# Reshaping a nanobody against TnpV

We start with a 126-residue nanobody perched on the helices of its target, TnpV from a Clostridiaceae bacterium. Every structure and binding effect here is computed, not measured.

Target sequence: MKTLFEESDGTYKTQNNYLISDLVLSTETELSLGKYAMIHRAYLEQHKRIVDNNLLASGKLDEYLYEIEQTALVKLKNITKQIAIKQGVTELLKVKDQIQWVRLINNIKNQAEEIIFSELIYK

Starting nanobody: DVQLVESGGGLVQAGGSLRVSCAASGRIFGIFNIGWFRQAPGKEREFVAAIEWSEGNTYYADSVKGRFTISRDSAKNTVYLQMNSLKPEDTAVYYCAAEGVFSIGDPSSPGAYDYWGQGTQVTVSS

The two are predicted to dock like this:
Amino acid sequence: MKTLFEESDGTYKTQNNYLISDLVLSTETELSLGKYAMIHRAYLEQHKRIVDNNLLASGKLDEYLYEIEQTALVKLKNITKQIAIKQGVTELLKVKDQIQWVRLINNIKNQAEEIIFSELIYK
Amino acid sequence: DVQLVESGGGLVQAGGSLRVSCAASGRIFGIFNIGWFRQAPGKEREFVAAIEWSEGNTYYADSVKGRFTISRDSAKNTVYLQMNSLKPEDTAVYYCAAEGVFSIGDPSSPGAYDYWGQGTQVTVSS
Repeated sequence: MKTLFEESDGTYKTQNNYLISDLVLSTETELSLGKYAMIHRAYLEQHKRIVDNNLLASGKLDEYLYEIEQTALVKLKNITKQIAIKQGVTELLKVKDQIQWVRLINNIKNQAEEIIFSELIYK
Repeated sequence: DVQLVESGGGLVQAGGSLRVSCAASGRIFGIFNIGWFRQAPGKEREFVAAIEWSEGNTYYADSVKGRFTISRDSAKNTVYLQMNSLKPEDTAVYYCAAEGVFSIGDPSSPGAYDYWGQGTQVTVSS
């Protein structure tokens, strides 16, 4: 069984894999979580210290952050679909004018993310 | 990025059964639908089946409905296609595909999928 306390001998640091002997567990948790969970955790640490401390002390932080990530992804999917329908962004447009299609998709991504940040991540 | 790896293809007699698998790895948090498509030589790629990752709803092409079953194993991040009562016309390369967060289209449309595997050959002999 490999564990974070497997070696005290070699302090080994693998920057890209976040395998630092003293921080590996915390870093691996953050790496395994998605983008929105990580941003929300940073927000809790800075602006909601009591909530953050309670989740950590109760052992519920990872479960909570997992649910935040899943909620964010589902909302992003729905918002993206709604905006795409409203703006006429379709597969037909992708075939006719791929450059315009890419521009509209990128705008939709930005709009959907702004909504998620406002409604979920920075609360 | 998401990586999809198909396996389980092979040669099987008509009327037989075969199960193909699609293992997903990488940044899989953003995957919604996973689907199977197939392409025979000289033909267009066609929809076979799809499954919604979270809800488990399934979708089938009319040509395979009742014979094929799509399922998932969330613990292994793997999607299976159980193919029963196989016919020579089922011979094709079978591709696994995954829908991303910003994908647009319905589950039967190839354009709804951002990530594709390299395919696995299924051959059904007479």

Numbering runs sequentially along each chain, with no antibody scheme. In CDR1, Phe29 rests on a target loop and Phe32 on a helix. CDR3 does the rest: Val101, Phe102 and Ile104 pack against helical surfaces, Glu99 forms a salt bridge with target Lys77, and Ser109 and Ala112 hydrogen-bond to target Glu91.

## Mutant 1: F32L/F102H/G111S

Phe32 covers target Leu73, Val74 and Lys77, Phe102 lies on target Leu76, Thr80 and Lys109, and Gly111 grazes target Glu91. The mutant ranks far lower than the start, with no dependable pose. Losing two large hydrophobic rings is a plausible cause, though we cannot separate the swaps.

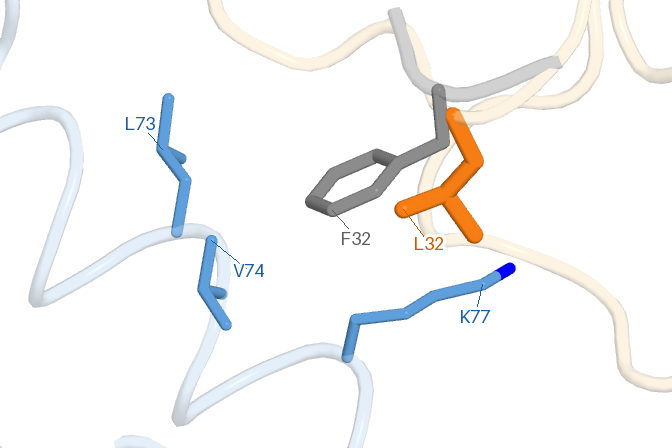
F32L overlaid on the earlier pose by target Leu73, Val74 and Lys77, with old side chain gray, new orange and target blue. In every panel, a dashed line is a polar contact in that particular model; the text follows the consensus of the predictions, so the two can differ.

## Mutant 2: G105A

Gly105, in CDR3, only brushes target Glu91. Adding one methyl group is predicted to impair binding, and the placement becomes uncertain. So faint a contact hardly explains this; perhaps the loop needs glycine's backbone freedom.

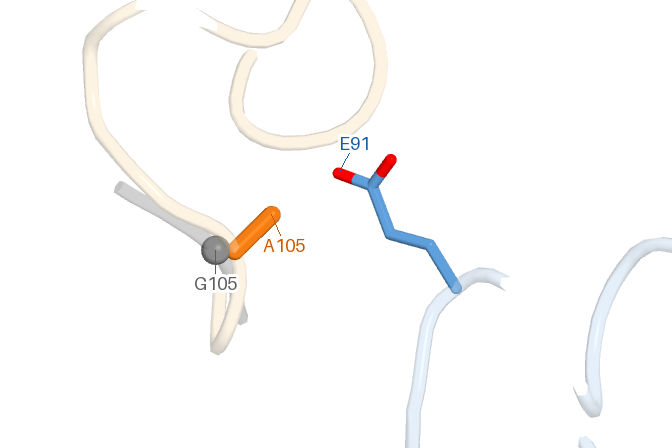
G105A overlaid on the earlier pose, near target Glu91.

## Mutant 3: G100D/S109T/G111R

All three sit in CDR3. Gly100 hydrogen-bonds through its backbone to target Lys77, Ser109 bonds to target Glu91, and Gly111 skims that glutamate. This combination outperforms the start in silico and becomes the running best.

Asp100 keeps the backbone bond, Thr109 has no stable contact, and Arg111 just reaches target Glu91 and Lys94. The nanobody shifts, bringing Ser54, Glu55 and Val101 against target Gln70, Val74 and Leu73, respectively, while Glu99 keeps its salt bridge but loses its packing. The added charges may complement target Lys77 and Glu91, but no single swap can claim the gain.

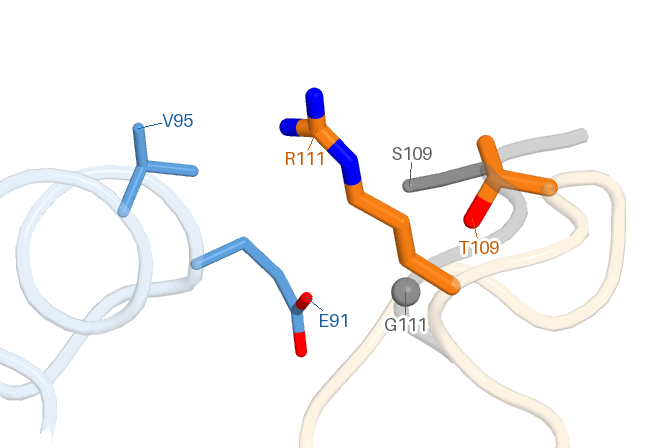
G111R and S109T with target Glu91 and Val95.

## Mutant 4: R27G/I28L/F29S/S54G

In CDR1, Arg27 and Ile28 make no lasting contact, while Phe29 lies along target Ser32, Leu33 and Gly34. Ser54, in CDR2, leans on target Gln70. The mutant ranks higher, and all four swaps carry forward into the new running best.

Gly27 and Leu28 stay unengaged. Ser29 hydrogen-bonds to the backbone of target Lys35, and the backbone of Gly54 bonds to target Tyr66. Smaller residues may let these loops settle close enough to trade packing for hydrogen bonds.

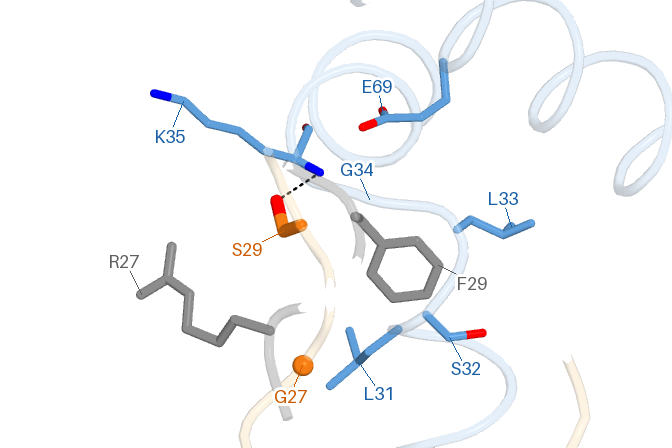
F29S and R27G near target Leu31 through Lys35 and Glu69.

## Mutant 5: F32V

The ring of Phe32 spans target Leu73, Val74 and Lys77. With valine, the design underperforms the running best in silico.

Val32 reaches only the lysine, and Asp100 and Val101 lose their backbone bonds to it. This lone swap suggests that the ring both covers a hydrophobic patch and helps hold CDR3 in place.

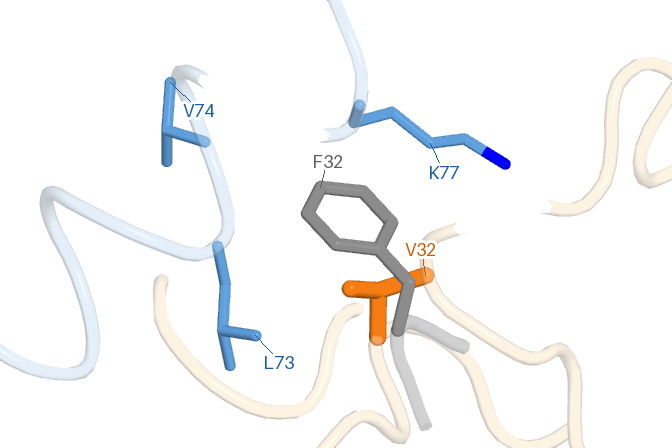
F32V against target Leu73, Val74 and Lys77.

## Mutant 6: F32Y/G54N/G105S

Phe32 sits on that same patch, Gly54 bonds to target Tyr66, and Gly105 lightly touches target Lys81 and Glu91. The trio ranks worse.

Asn54 now packs on and bonds to target Gln70 instead, and Ser105 bonds to target Glu91. But Tyr32 misses target Leu73, Val101 loses its bond to target Lys77, and Ile104 leaves target Thr90. The new hydrogen bonds apparently fail to repay those losses.

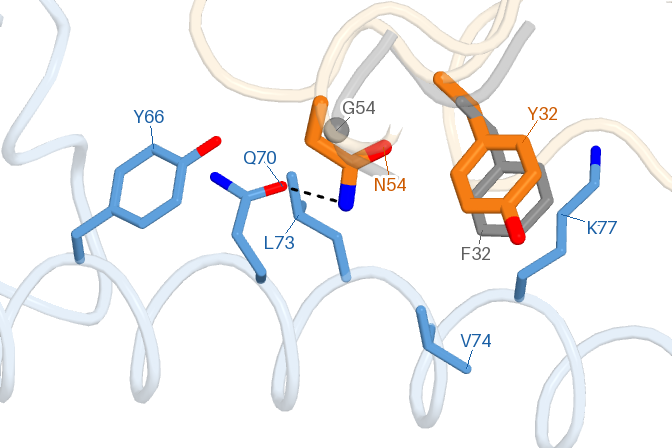
F32Y and G54N with target Tyr66, Gln70, Leu73, Val74 and Lys77.

## Mutant 7: F32L/E55L/P110R

Besides Phe32 on its helix, this changes Glu55 in CDR2, which grazes target Tyr66 and Gln70, and Pro110 in CDR3, which has no regular partner. The design ranks much lower and finds no convincing pose. Given mutant 5, the missing ring is a suspect, though removing proline could also loosen CDR3.

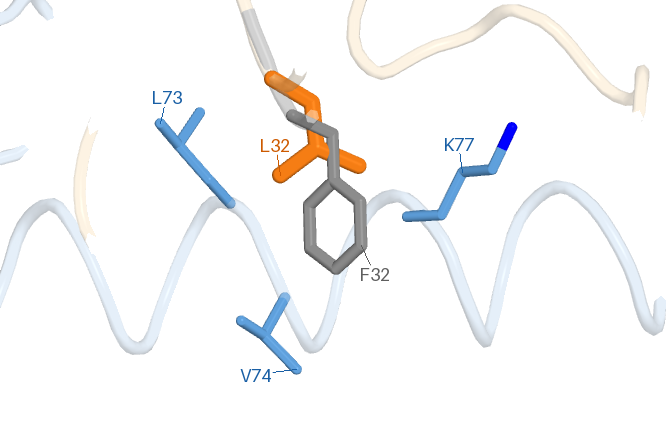
F32L beside target Leu73, Val74 and Lys77.

## Mutant 8: S29F/G54S/G105A

Ser29 and Gly54, bonded to target Lys35 and Tyr66, revert to their starting residues, and Gly105, near target Lys81 and Glu91, becomes alanine. These swaps are predicted to impair binding severely, leaving the pose unresolved. They probably undo two hydrogen bonds while repeating a change that already hurt by itself.

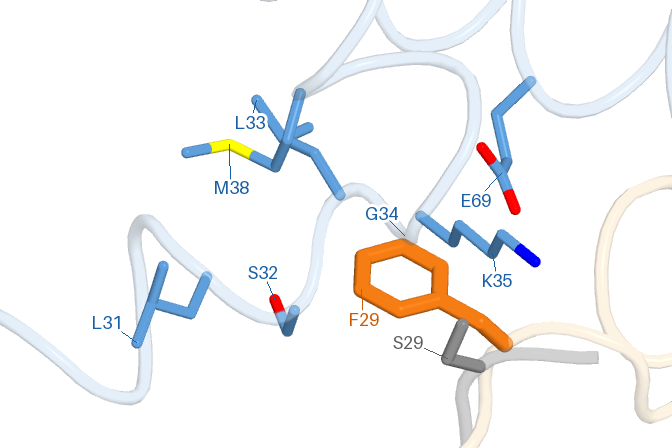
S29F overlaid on the earlier pose, near target Leu31 through Lys35, Met38 and Glu69.

## Mutant 9: S29E/F32Y/I104T/G105M

Ser29 bonds to target Lys35, Phe32 covers its patch, and Gly105 skirts target Lys81 and Glu91. Ile104 nestles among target Ala84, Val89, Thr90 and Ile105. The mutant ranks far worse, without a reliable placement. Polar threonine seems ill suited to that mostly hydrophobic pocket, but any of the four swaps could contribute.

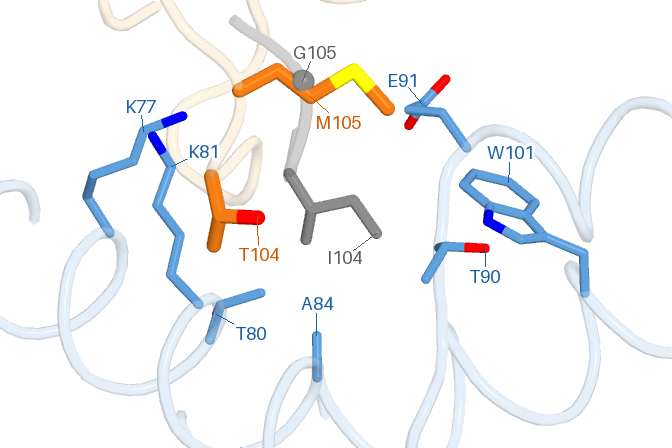
I104T and G105M overlaid on the earlier pose, near target Lys81, Ala84, Thr90 and Glu91.

## Mutant 10: S29I/E99D/D100A/I104L

Glu99 and Asp100 both engage target Lys77, Ser29 bonds to target Lys35, and Ile104 fills its pocket. In silico, the result underperforms by a wide margin, and no trustworthy complex emerges. Shortening one acid and removing the other could weaken the hold on Lys77, while the other swaps remove a hydroxyl and alter side-chain branching.

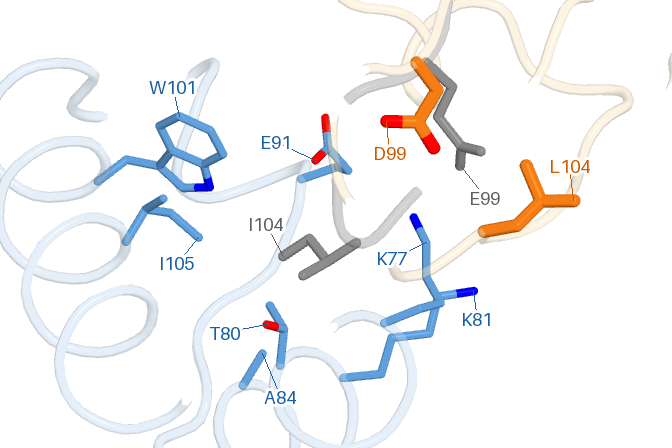
I104L and E99D overlaid on the earlier pose, near target Lys77, Ala84 and Ile105.

## Mutant 11: G30K/F102Y/I104T/R111E

Gly30, in CDR1, barely meets target Leu73, and Arg111 barely meets target Glu91. Phe102 packs on target Leu76, Thr80, Lys109 and Glu113, with Ile104 in its pocket nearby. This mutant falls far down the ranking, its pose in doubt. Both hydrophobic anchors become more polar, and Glu111 might repel the target's glutamate.

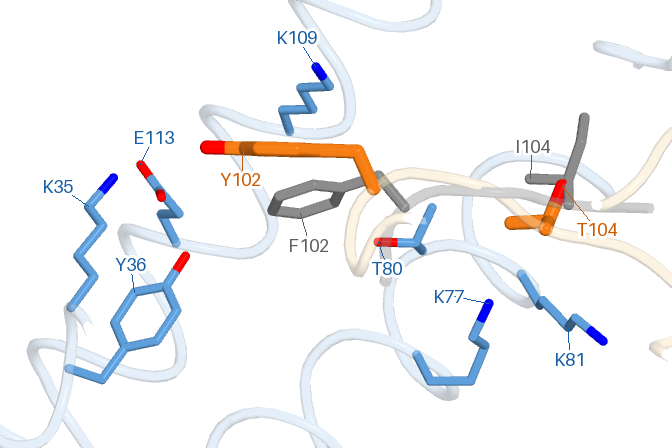
F102Y and I104T overlaid on the earlier pose, near target Thr80, Lys81, Lys109 and Glu113.

## Mutant 12: I31V/E55N/V101D/G105K

Ile31 in CDR1, Glu55 and Gly105 make only glancing contacts, with target Leu73, Tyr66/Gln70 and Lys81/Glu91, respectively. Val101 packs on target Leu73, Leu76 and Lys77 and bonds to the lysine. Predicted binding is heavily impaired, and the nanobody has no clear seat. Burying aspartate between leucines would be costly, although position 105 changes too.

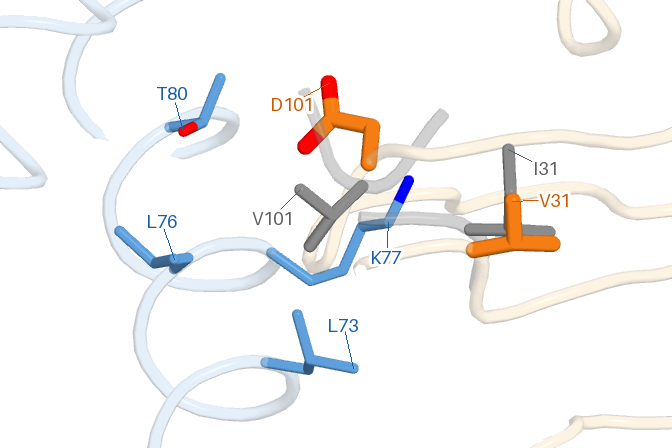
V101D and I31V overlaid on the earlier pose, near target Leu73, Leu76, Lys77 and Thr80.

## Mutant 13: G54Q/V101Y/S103Q

Each old residue makes a backbone hydrogen bond: Gly54 to target Tyr66, and Val101 and Ser103 to target Lys77. The mutant ranks far below the running best, with no credible pose. All three replacements are larger, so they may keep the backbone from approaching its partners.

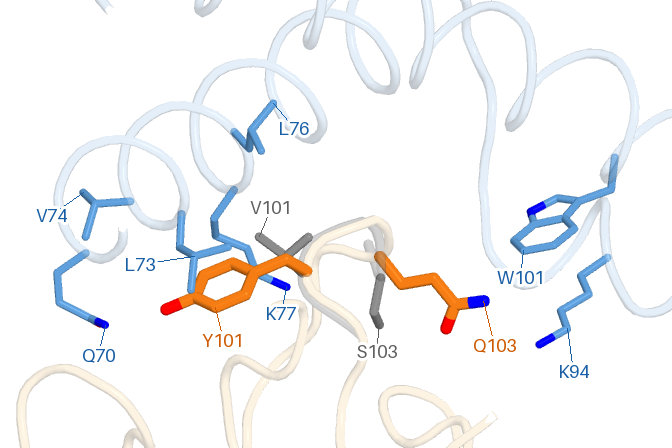
V101Y and S103Q overlaid on the earlier pose, near target Leu73, Leu76, Lys77 and Trp101.

## Mutant 14: I31L/F32I/G105F/R111L

Ile31 grazes target Leu73, Phe32 packs on it, and Gly105 and Arg111 both skim target Glu91. This hydrophobic set underperforms badly in silico, and its position stays undetermined. Likely liabilities include losing the ring at 32, losing the glycine, and setting greasy groups beside a charged residue.

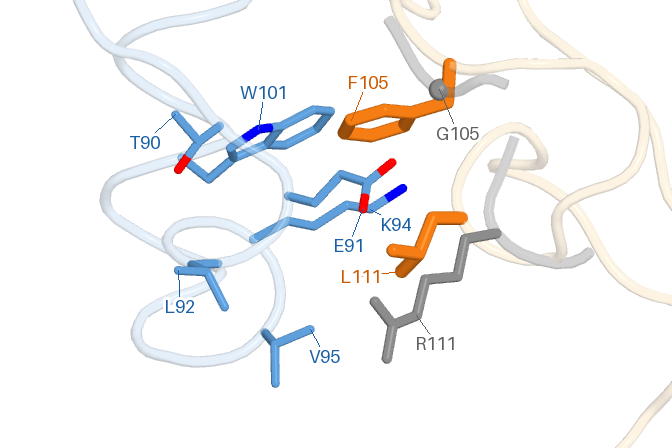
G105F and R111L near target Thr90, Glu91, Lys94 and Trp101.

## Mutant 15: V101M/F102M/S103D/I104V

These four consecutive CDR3 residues contact the target from Leu73 and Lys77 across to Ile105 and Glu113. Replacing them ranks much worse and yields no assured pose. Three replacements remain hydrophobic, which hints that shape matters too, although the new charge at 103 could also be responsible.

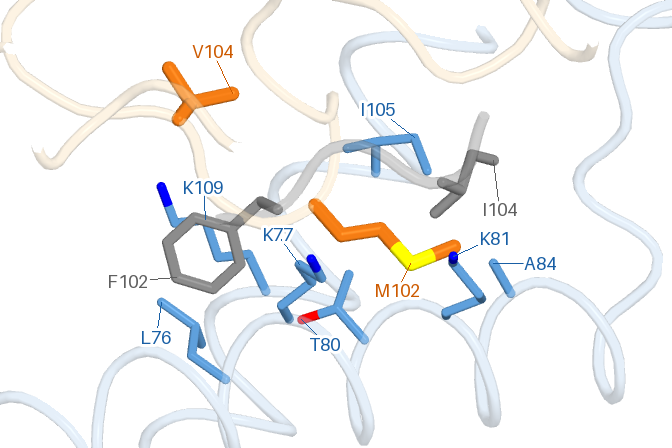
F102M and I104V near target Leu76, Thr80, Ala84, Ile105 and Lys109.

## Mutant 16: E55L

Glu55 sits at the edge of target Tyr66 and Gln70, scarcely touching either. Leucine here is predicted to improve binding, giving a new running best.

The pose shifts, and Leu55 packs on target Gln70. A nonpolar side chain probably lies against the glutamine more easily than a carboxylate that prefers water. The same swap appeared in mutant 7, which points to its companions, F32L and P110R, as the trouble there.

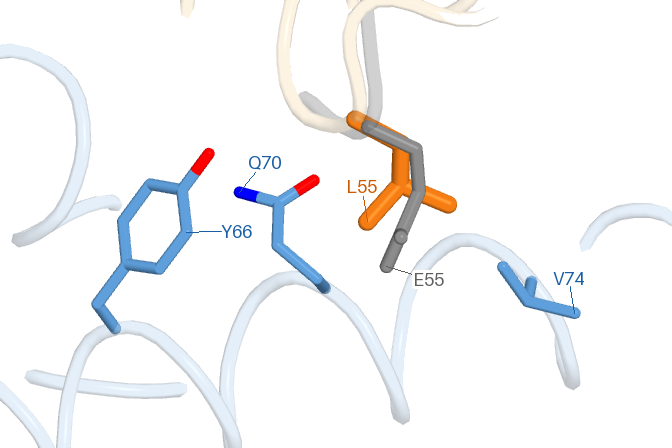
E55L with target Tyr66, Gln70 and Val74.

## What this target wants

The overall best is mutant 16, carrying R27G/I28L/F29S/S54G/E55L/G100D/S109T/G111R. It ranks far higher than the start, with a confidently modelled interface.

Final nanobody: DVQLVESGGGLVQAGGSLRVSCAASGGLSGIFNIGWFRQAPGKEREFVAAIEWGLGNTYYADSVKGRFTISRDSAKNTVYLQMNSLKPEDTAVYYCAAEDVFSIGDPSTPRAYDYWGQGTQVTVSS

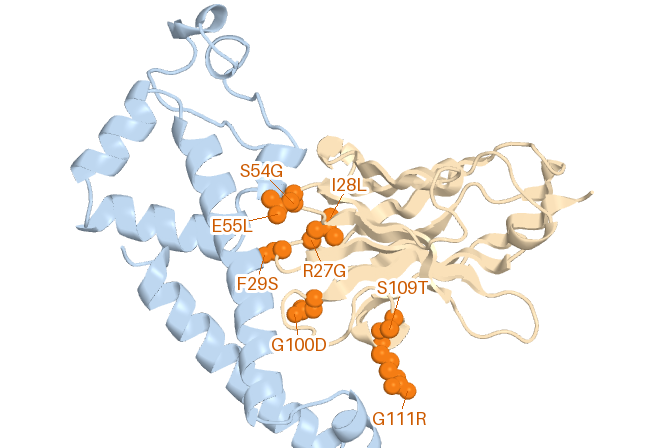
The final complex, with the target pale blue, the nanobody pale orange and changed side chains as orange spheres.

The predictions favor a binder organized around target Lys77, with Glu99 supplying a salt bridge and Asp100, Val101 and Ser103 offering backbone hydrogen bonds. Around it they favor closely fitted hydrophobic side chains: Phe32 on target Leu73 and Val74, Val101 on target Leu73 and Leu76, Phe102 on target Leu76 and Thr80, and Ile104 among target Ala84, Val89 and Ile105.

At the edges, they favor Gly54 with its backbone bonded to target Tyr66, nonpolar Leu55 on target Gln70, and Arg111 packed on target Glu91. Ser29 also stays, though its hydrogen bond is not among the final contacts. The evidence from single swaps is for Leu55, Phe32 and Gly105; the other preferences rest on grouped changes.

The predictions argue against shrinking Phe32, replacing Gly105, or changing the size or polarity of residues 101 to 104. They leave more room at the rim, where loosely engaged residues can find new contacts while the core stays intact.